Target, an ACT domain-containing protein from Gammaproteobacteria: MPRNGGPRLAIVNANVPHMIERISKAISGAGINIMDMLNKSRGDIACTLVDTAASVSAETVAQISDIEGVLGVRVL

Starting binder, a nanobody numbered sequentially along its chain: QVQLVESGGRLVQTGGSLRLSCAASGDILSIDHNGWFRQAPGKEREFVAAIEVREGSTYYADSVAGRFTISRDNAKNTVALQMNSLKPEDTAIYYCAAVQVYYDGDLDDYWGQGTQVTVSS

Predicted starting complex, target first:
């Protein structure tokens, strides 16, 4: 997924039901538009990239980190 | 290029404790995450716990939170899973995992051969 110069999150997650939905809900619930999203799955583990319209807060990062199946969250 | 070897799996009684260990070797400097997954007979392999190598943040499946603790010894390149208050539902083959994440969303994952944990009632 090409960079657009804006904020990007990288979430490493286990392949569990509703992972993408729960990530999207956390970001949208913070009032931040999702500009682009990519999920690359390799069997049991995936990386989800999310480009956002504005930087996400540490609180939103913590909320995403609390989703069951998340193995890590990075702000790129 | 990364080799992982699990150890420590054995038979234990309900309510008991067990510590699993995972030794990592090879091109380990690029690893971003370590983790443990498990597979019970007839089930899909499921997430148990993970640790971010550099930040040290830990993550747990809801079914093990408060009972299991993942840790990493950076000097020895070992990952451990301390398992307390064991239940028959914890019976599974436990796999050590290592993950390298790339900036474009690709990843490499590496897996051990597994170690059997059996919890008797």
């Amino acid at each position: 997924m090409p960079r657009n110069g804006g904020p990007r999150l990288a979430i490493v997650n286990a392949n569990v039901p509703h992972m993408i939905e729960r990530i999207s809900k956390a970001i949208s619930g913070a009032g931040i538009n999702i500009m682009d999203m990519l999920n690359k799955s390799r069997g049991d583990i995936a990386c989800t990239l999310v480009d956002t319209a504005a930087s996400v807060s540490a609180e939103t990062v913590a909320q995403i980190s609390d989703i069951e199946g998340v193995l890590g969250v990075r702000v790129l | 290029q990364v080799q992982l070897v699990e150890s420590g799996g054995r038979l234990v009684q309900t309510g008991g404790s067990l510590r699993l260990s995972c030794a990592a070797s090879g091109d380990i400097l690029s690893i971003d995450h370590n983790g443990w997954f498990r597979q019970a007979p007839g089930k899909e392999r499921e997430f148990v716990a993970a640790i971010e190598v550099r930040e040290g943040s830990t993550y747990y499946a809801d079914s093990v939170a408060g009972r299991f603790t993942i840790s990493r010894d950076n000097a020895k390149n070992t990952v451990a899973l301390q398992m307390n208050s064991l239940k028959p539902e914890d019976t599974a083959i436990y796999y050590c995992a290592a993950v390298q994440v790339y900036y474009d969303g690709d990843l490499d994952d590496y897996w051990g051969q597994g170690t059997q944990v059996t919890v008797s009632s």

The site lies mostly on the target's strands and loops. Nonpolar residues such as V12, I45 and L71 sit among charged ones, including K40, R42, D44 and R74. The binder meets them with its three CDR loops and part of its framework.

All structures and effects on binding here are computational predictions, not measurements. Each round is compared with the baseline, the best design so far.

## Round 1: L107F

What happens when a CDR3 leucine becomes aromatic, with L107F?

Result: The swap is computed to be favorable and enters the baseline. L107 packs against the target's R42, I45, A46 and C47. F107 keeps these, adds S41, and hydrogen-bonds to R42 through its backbone, while binder D109 gains contact with I45. The broader ring probably fills this patch better.

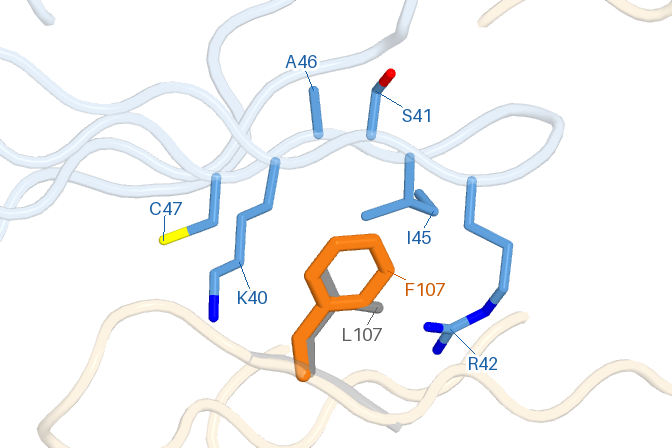
L107F beside target K40–R42 and I45–C47, with the old side chain gray, the new one orange and the target blue. The close-ups each come from a single predicted structure, whose polar contacts are dashed; the description keeps to bonds found in a majority of the models.

## Round 2: E52Q and Y103E

How do E52Q in CDR2 and Y103E in CDR3 fare together?

Result: The pair outperforms the baseline in silico, and both are kept. Q52, like E52, contacts target G72 and hydrogen-bonds to the backbone of V73. Position 103 still only grazes the target. Elsewhere, binder E55 gains a salt bridge with R74, and binder Y59 a hydrogen bond to V73's backbone. Neither swap can be credited alone.

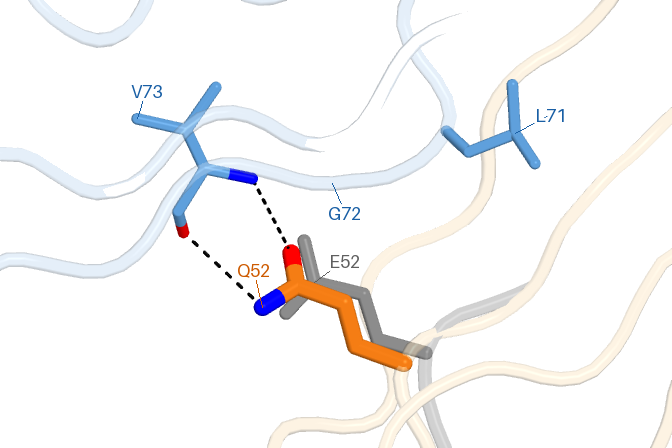
E52Q beside target L71, G72 and V73.

## Round 3: D109R

What does reversing a CDR3 charge with D109R do?

Result: It is predicted to be harmful and is dropped. D109 forms a salt bridge with target R42 and rests against I45. Arginine touches both and hydrogen-bonds to R42's backbone, but it replaces an attractive charge pair with like charges, the likely cost.

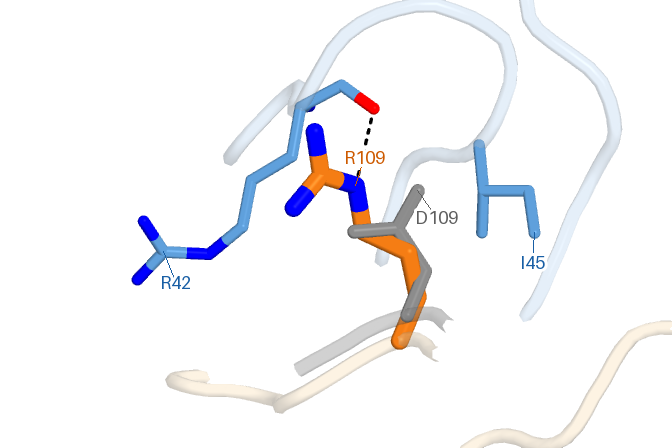
D109R beside target R42 and I45.

## Round 4: Y59F

Does removing a CDR2 hydroxyl with Y59F matter?

Result: The swap is predicted to be tolerated, with no clear gain, so Y59 stays. Phenylalanine retains the packing on target S65, V70, L71 and G72 but loses the hydrogen bond to V73's backbone. That bond appears dispensable.

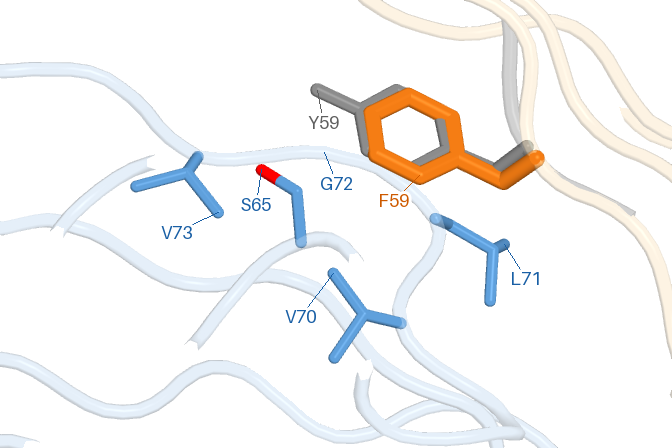
Y59F beside target S65 and V70–V73.

## Round 5: F107E

What follows from putting an acid near target R42, with F107E?

Result: The design comes out far behind in the prediction, and F107 stays. Glutamate keeps the backbone hydrogen bond and touches R42 and C47, but forms no salt bridge and loses S41, I45 and A46. Binder E55 and Y59 also lose their new polar links. A charge seems a poor substitute for nonpolar packing here.

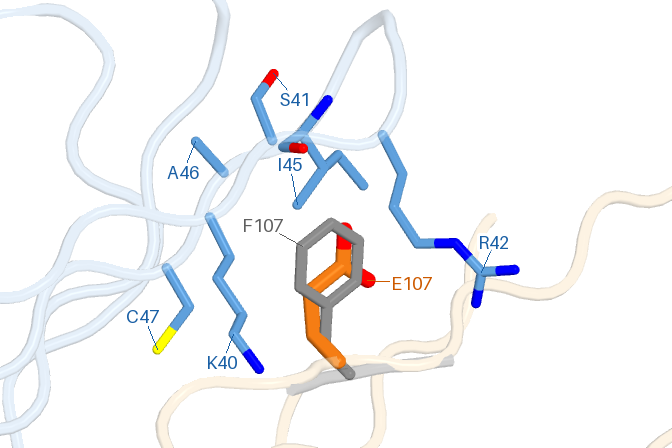
F107E beside target K40–R42 and I45–C47.

## Round 6: D32E

What is the effect of lengthening a CDR1 acid with D32E?

Result: It is computed to be neutral, and D32 remains. In the baseline, D32 both packs against target R74 and forms a salt bridge with it. Glutamate keeps only the bridge, suggesting that either acid serves.

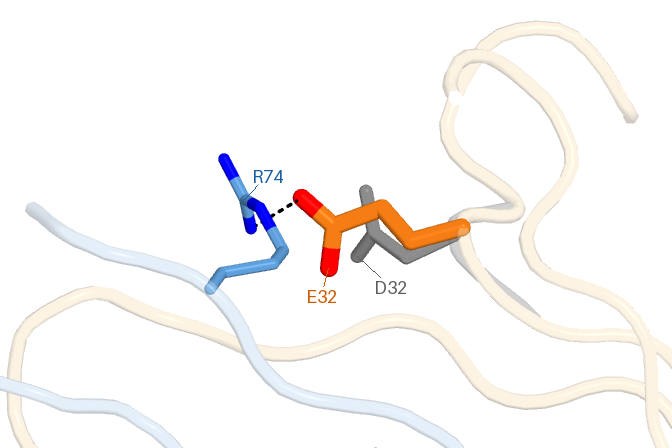
D32E beside target R74.

## Round 7: G105S

How does a CDR3 glycine respond to gaining a side chain, with G105S?

Result: The design underperforms in silico and is set aside. G105 brushes target K40, C47 and L49, whereas serine packs on L49. Binder D104 and D106 gain salt bridges with R8 and K40, but the E55–R74 bridge and Y59–V73 hydrogen bond disappear. The loop may need glycine's flexibility or small size.

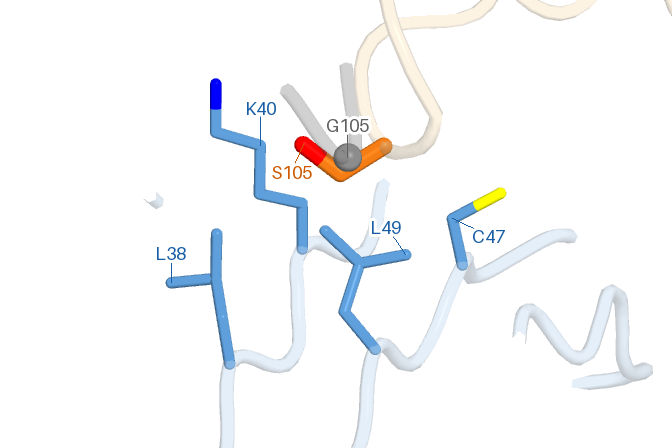
G105S beside target L38, K40, C47 and L49.

## Round 8: Q52K and V101W

What comes of combining Q52K in CDR2 with V101W in CDR3?

Result: The pair is predicted to be severely damaging, and neither is kept. In the baseline, Q52 contacts target G72 and V73, and V101 lightly touches V12 and C47. The variant cannot be placed reliably on the target. Tryptophan's bulk or lysine's charge near R74 could be responsible, but their effects cannot be separated.

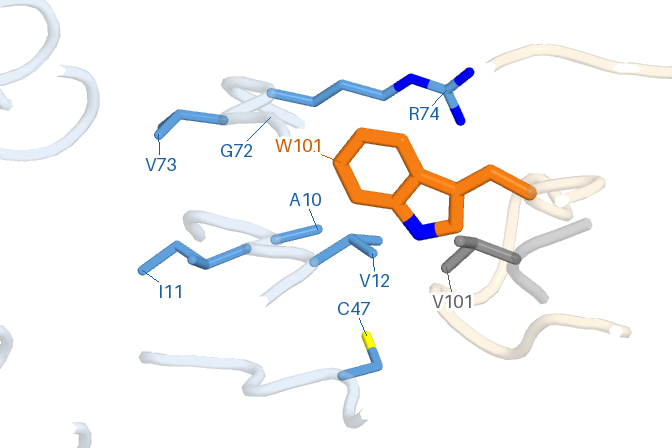
V101W beside target A10–V12, C47 and G72–R74.

## Round 9: V99K

How does the charged CDR3 swap V99K fare?

Result: It is computed to be strongly unfavorable, so V99 stays. Valine packs on target I45, while the lysine variant yields no trustworthy binding arrangement to inspect. A long, charged side chain plausibly fits badly against this nonpolar spot.

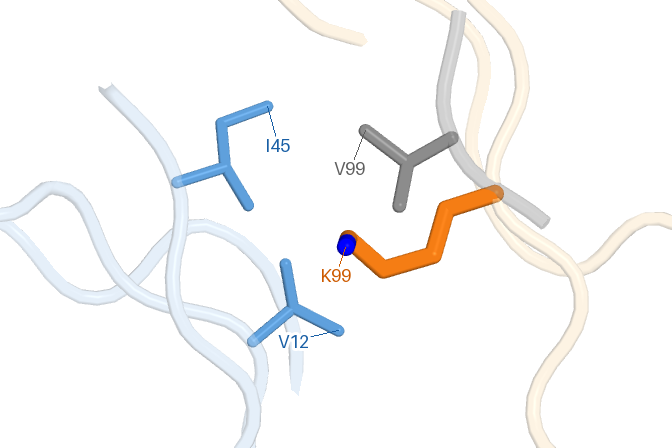
V99K beside target V12 and I45.

## Round 10: V101T

What does adding polarity at nearly the same size do, with V101T?

Result: The swap is predicted to be advantageous and joins the baseline. Valine only skims target V12 and C47, whereas threonine hydrogen-bonds to R74. Trading a methyl for a hydroxyl likely turns a marginal contact into a useful one without adding bulk.

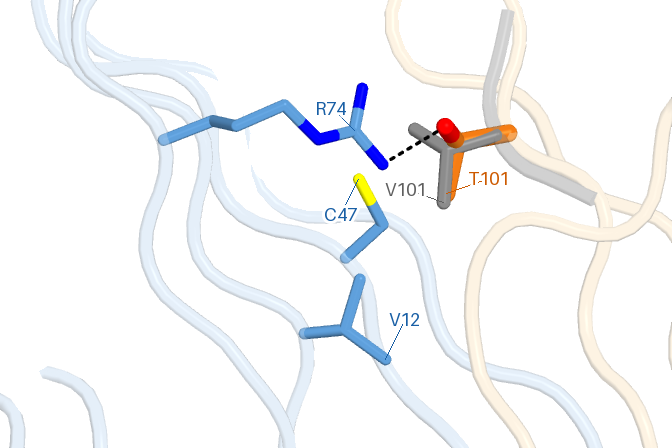
V101T beside target V12, C47 and R74.

## Round 11: I28V

Does shortening a CDR1 side chain with I28V make a difference?

Result: It is predicted to be harmless but no better, so I28 remains. Neither residue makes lasting contact with the target, which fits the lack of effect.

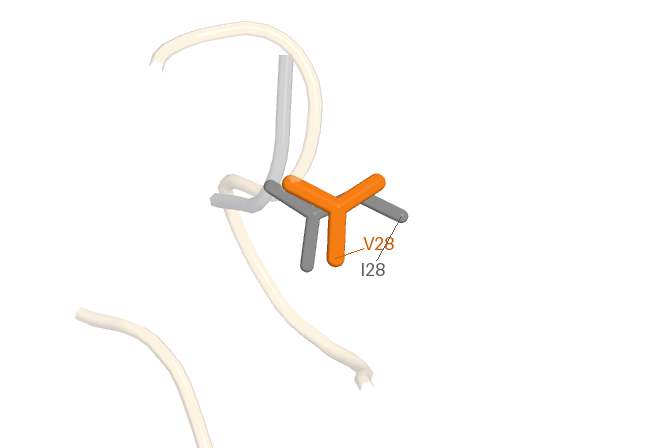
I28V, with no target residue close enough to be drawn.

## Round 12: F107L

What happens when F107L restores the original leucine in the current design?

Result: The design comes out behind in the prediction, and F107 is retained. Leucine holds target R42, I45, A46 and C47 but misses K40 and S41, both now reached by the ring. Binder D109 loses its I45 contact, and its salt bridge with R42 passes to binder D108. As in round 1, the ring's wider coverage seems to count.

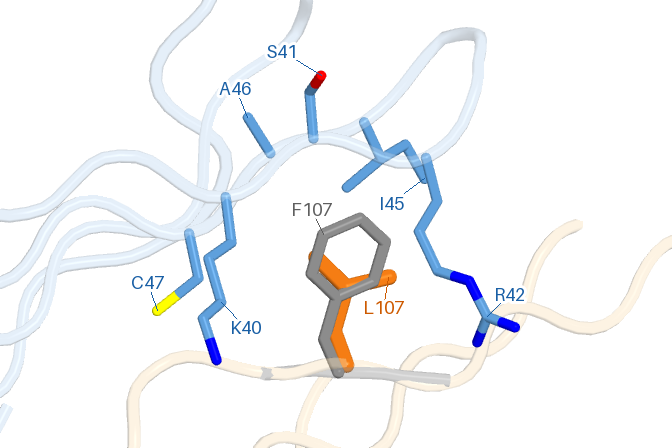
F107L beside target K40–R42 and I45–C47.

## Round 13: D109E

What does keeping the charge but adding length do, with D109E?

Result: It is computed to be unfavorable, so D109 stays. Aspartate's salt bridge with target R42 and packing on I45 give way to glancing contacts. Together with round 3, this suggests that both charge and reach matter here.

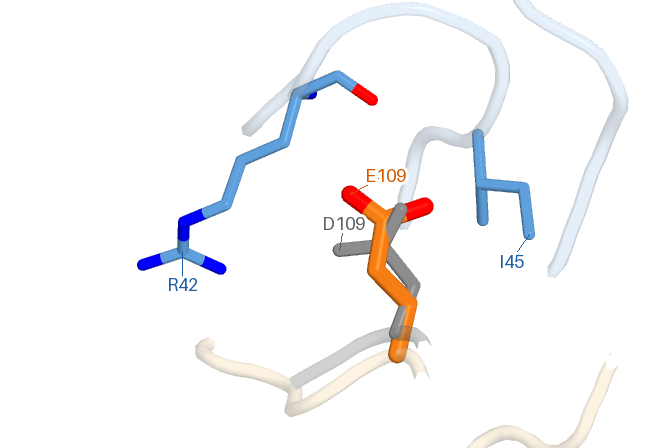
D109E beside target R42 and I45.

## Round 14: F107I

How does the branched side chain of F107I compare with the ring?

Result: It underperforms in silico and is not adopted. Isoleucine keeps the backbone hydrogen bond and packing on target R42 and I45, but loses K40, S41, A46 and C47. Binder D109 also loses its bridge to R42, though binder D104 gains one to K40. Nonpolar character alone appears insufficient.

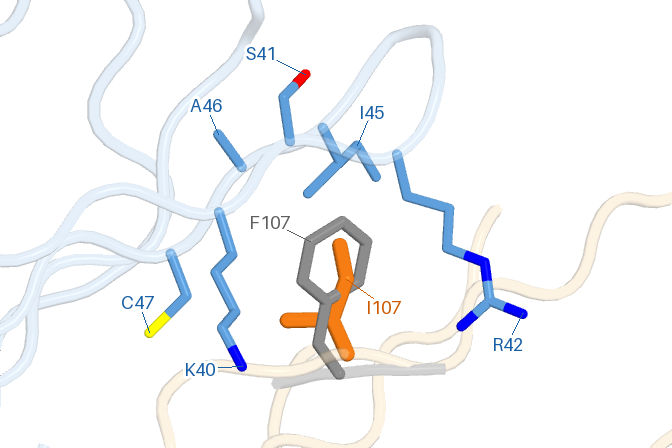
F107I beside target K40–R42 and I45–C47.

## Round 15: G105W

What happens when G105W places a large ring in CDR3?

Result: It is predicted to be very harmful, and glycine stays. Where G105 barely meets the target, tryptophan packs on A10, C47 and L49. Binder D106 gains a salt bridge with K40, while binder D104 loses its backbone hydrogen bond to M1. These contacts do not explain so large a drop, though the serine result also hints that side chains here disturb the loop.

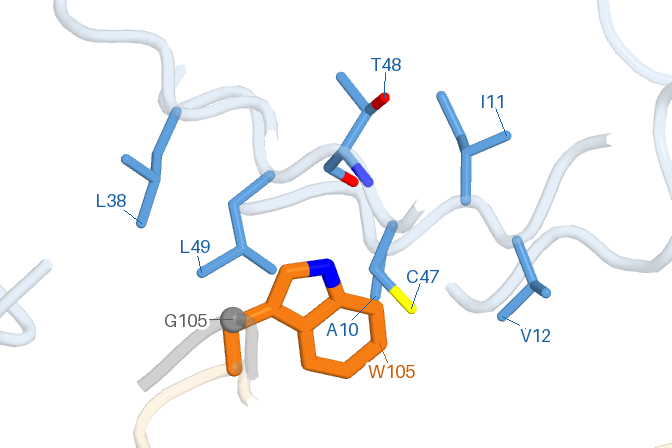
G105W beside target A10–V12, L38 and C47–L49.

## Round 16: Y59S and E103R

How do Y59S in CDR2 and E103R in CDR3 perform together?

Result: The pair comes out behind in the prediction, and neither is kept. Serine hydrogen-bonds to the backbone of target V70 but gives up tyrosine's packing and its bond to V73. R103 only grazes target R8 and L49, and binder F37 loses contact with L71. Losing the ring is a plausible cause, but the charge reversal may contribute.

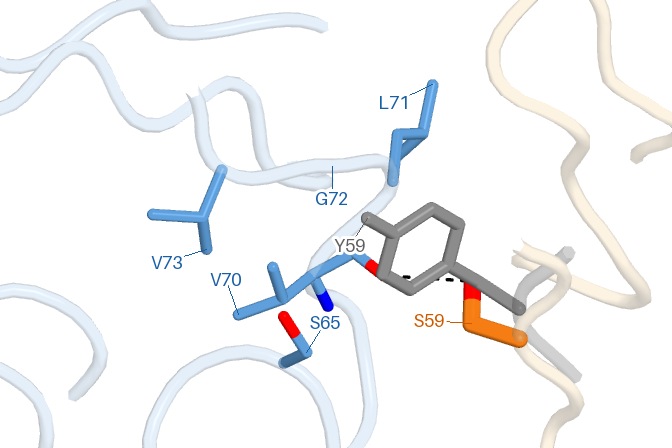
Y59S beside target S65 and V70–V73.

## The final design

The best design carries E52Q, V101T, Y103E and L107F. It far outperforms the starting nanobody in silico, and its interface is predicted with confidence.

Final sequence: QVQLVESGGRLVQTGGSLRLSCAASGDILSIDHNGWFRQAPGKEREFVAAIQVREGSTYYADSVAGRFTISRDNAKNTVALQMNSLKPEDTAIYYCAAVQTYEDGDFDDYWGQGTQVTVSS

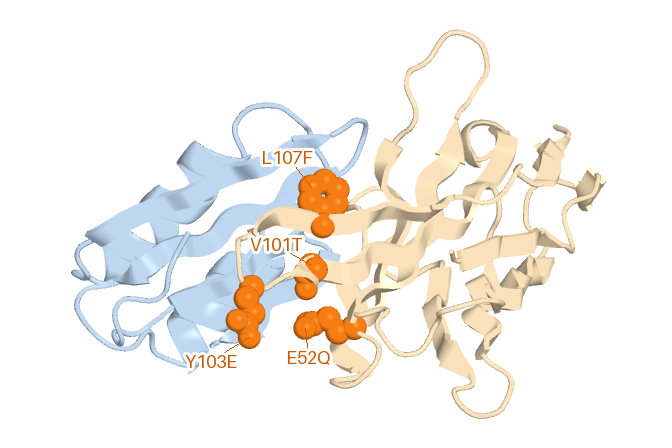
The final complex, with the target pale blue, the binder pale orange and side chains that differ from the start as orange spheres.

## What this target wants

The predictions favor nonpolar packing bordered by well-placed polar groups. At binder position 107, phenylalanine covers target K40–R42 and I45–C47 and does better than leucine, isoleucine or glutamate. Nearby, V99 suits target I45, and the short acid D109 pairs with target R42.

Around target R74, the predictions favor a small hydrogen-bonding threonine at binder position 101 and accept either acid at 32. Against target S65 and V70–G72, either tyrosine or phenylalanine serves at 59. Q52 and E103 are supported only as a pair. Binder H33, F37, F47 and A50 surround target L71, and R45 pairs with target D44, though these positions go untested.

The predictions argue against a charge at 99 or 107, a longer or positive side chain at 109, and replacing the glycine at 105, even when the replacement adds contacts.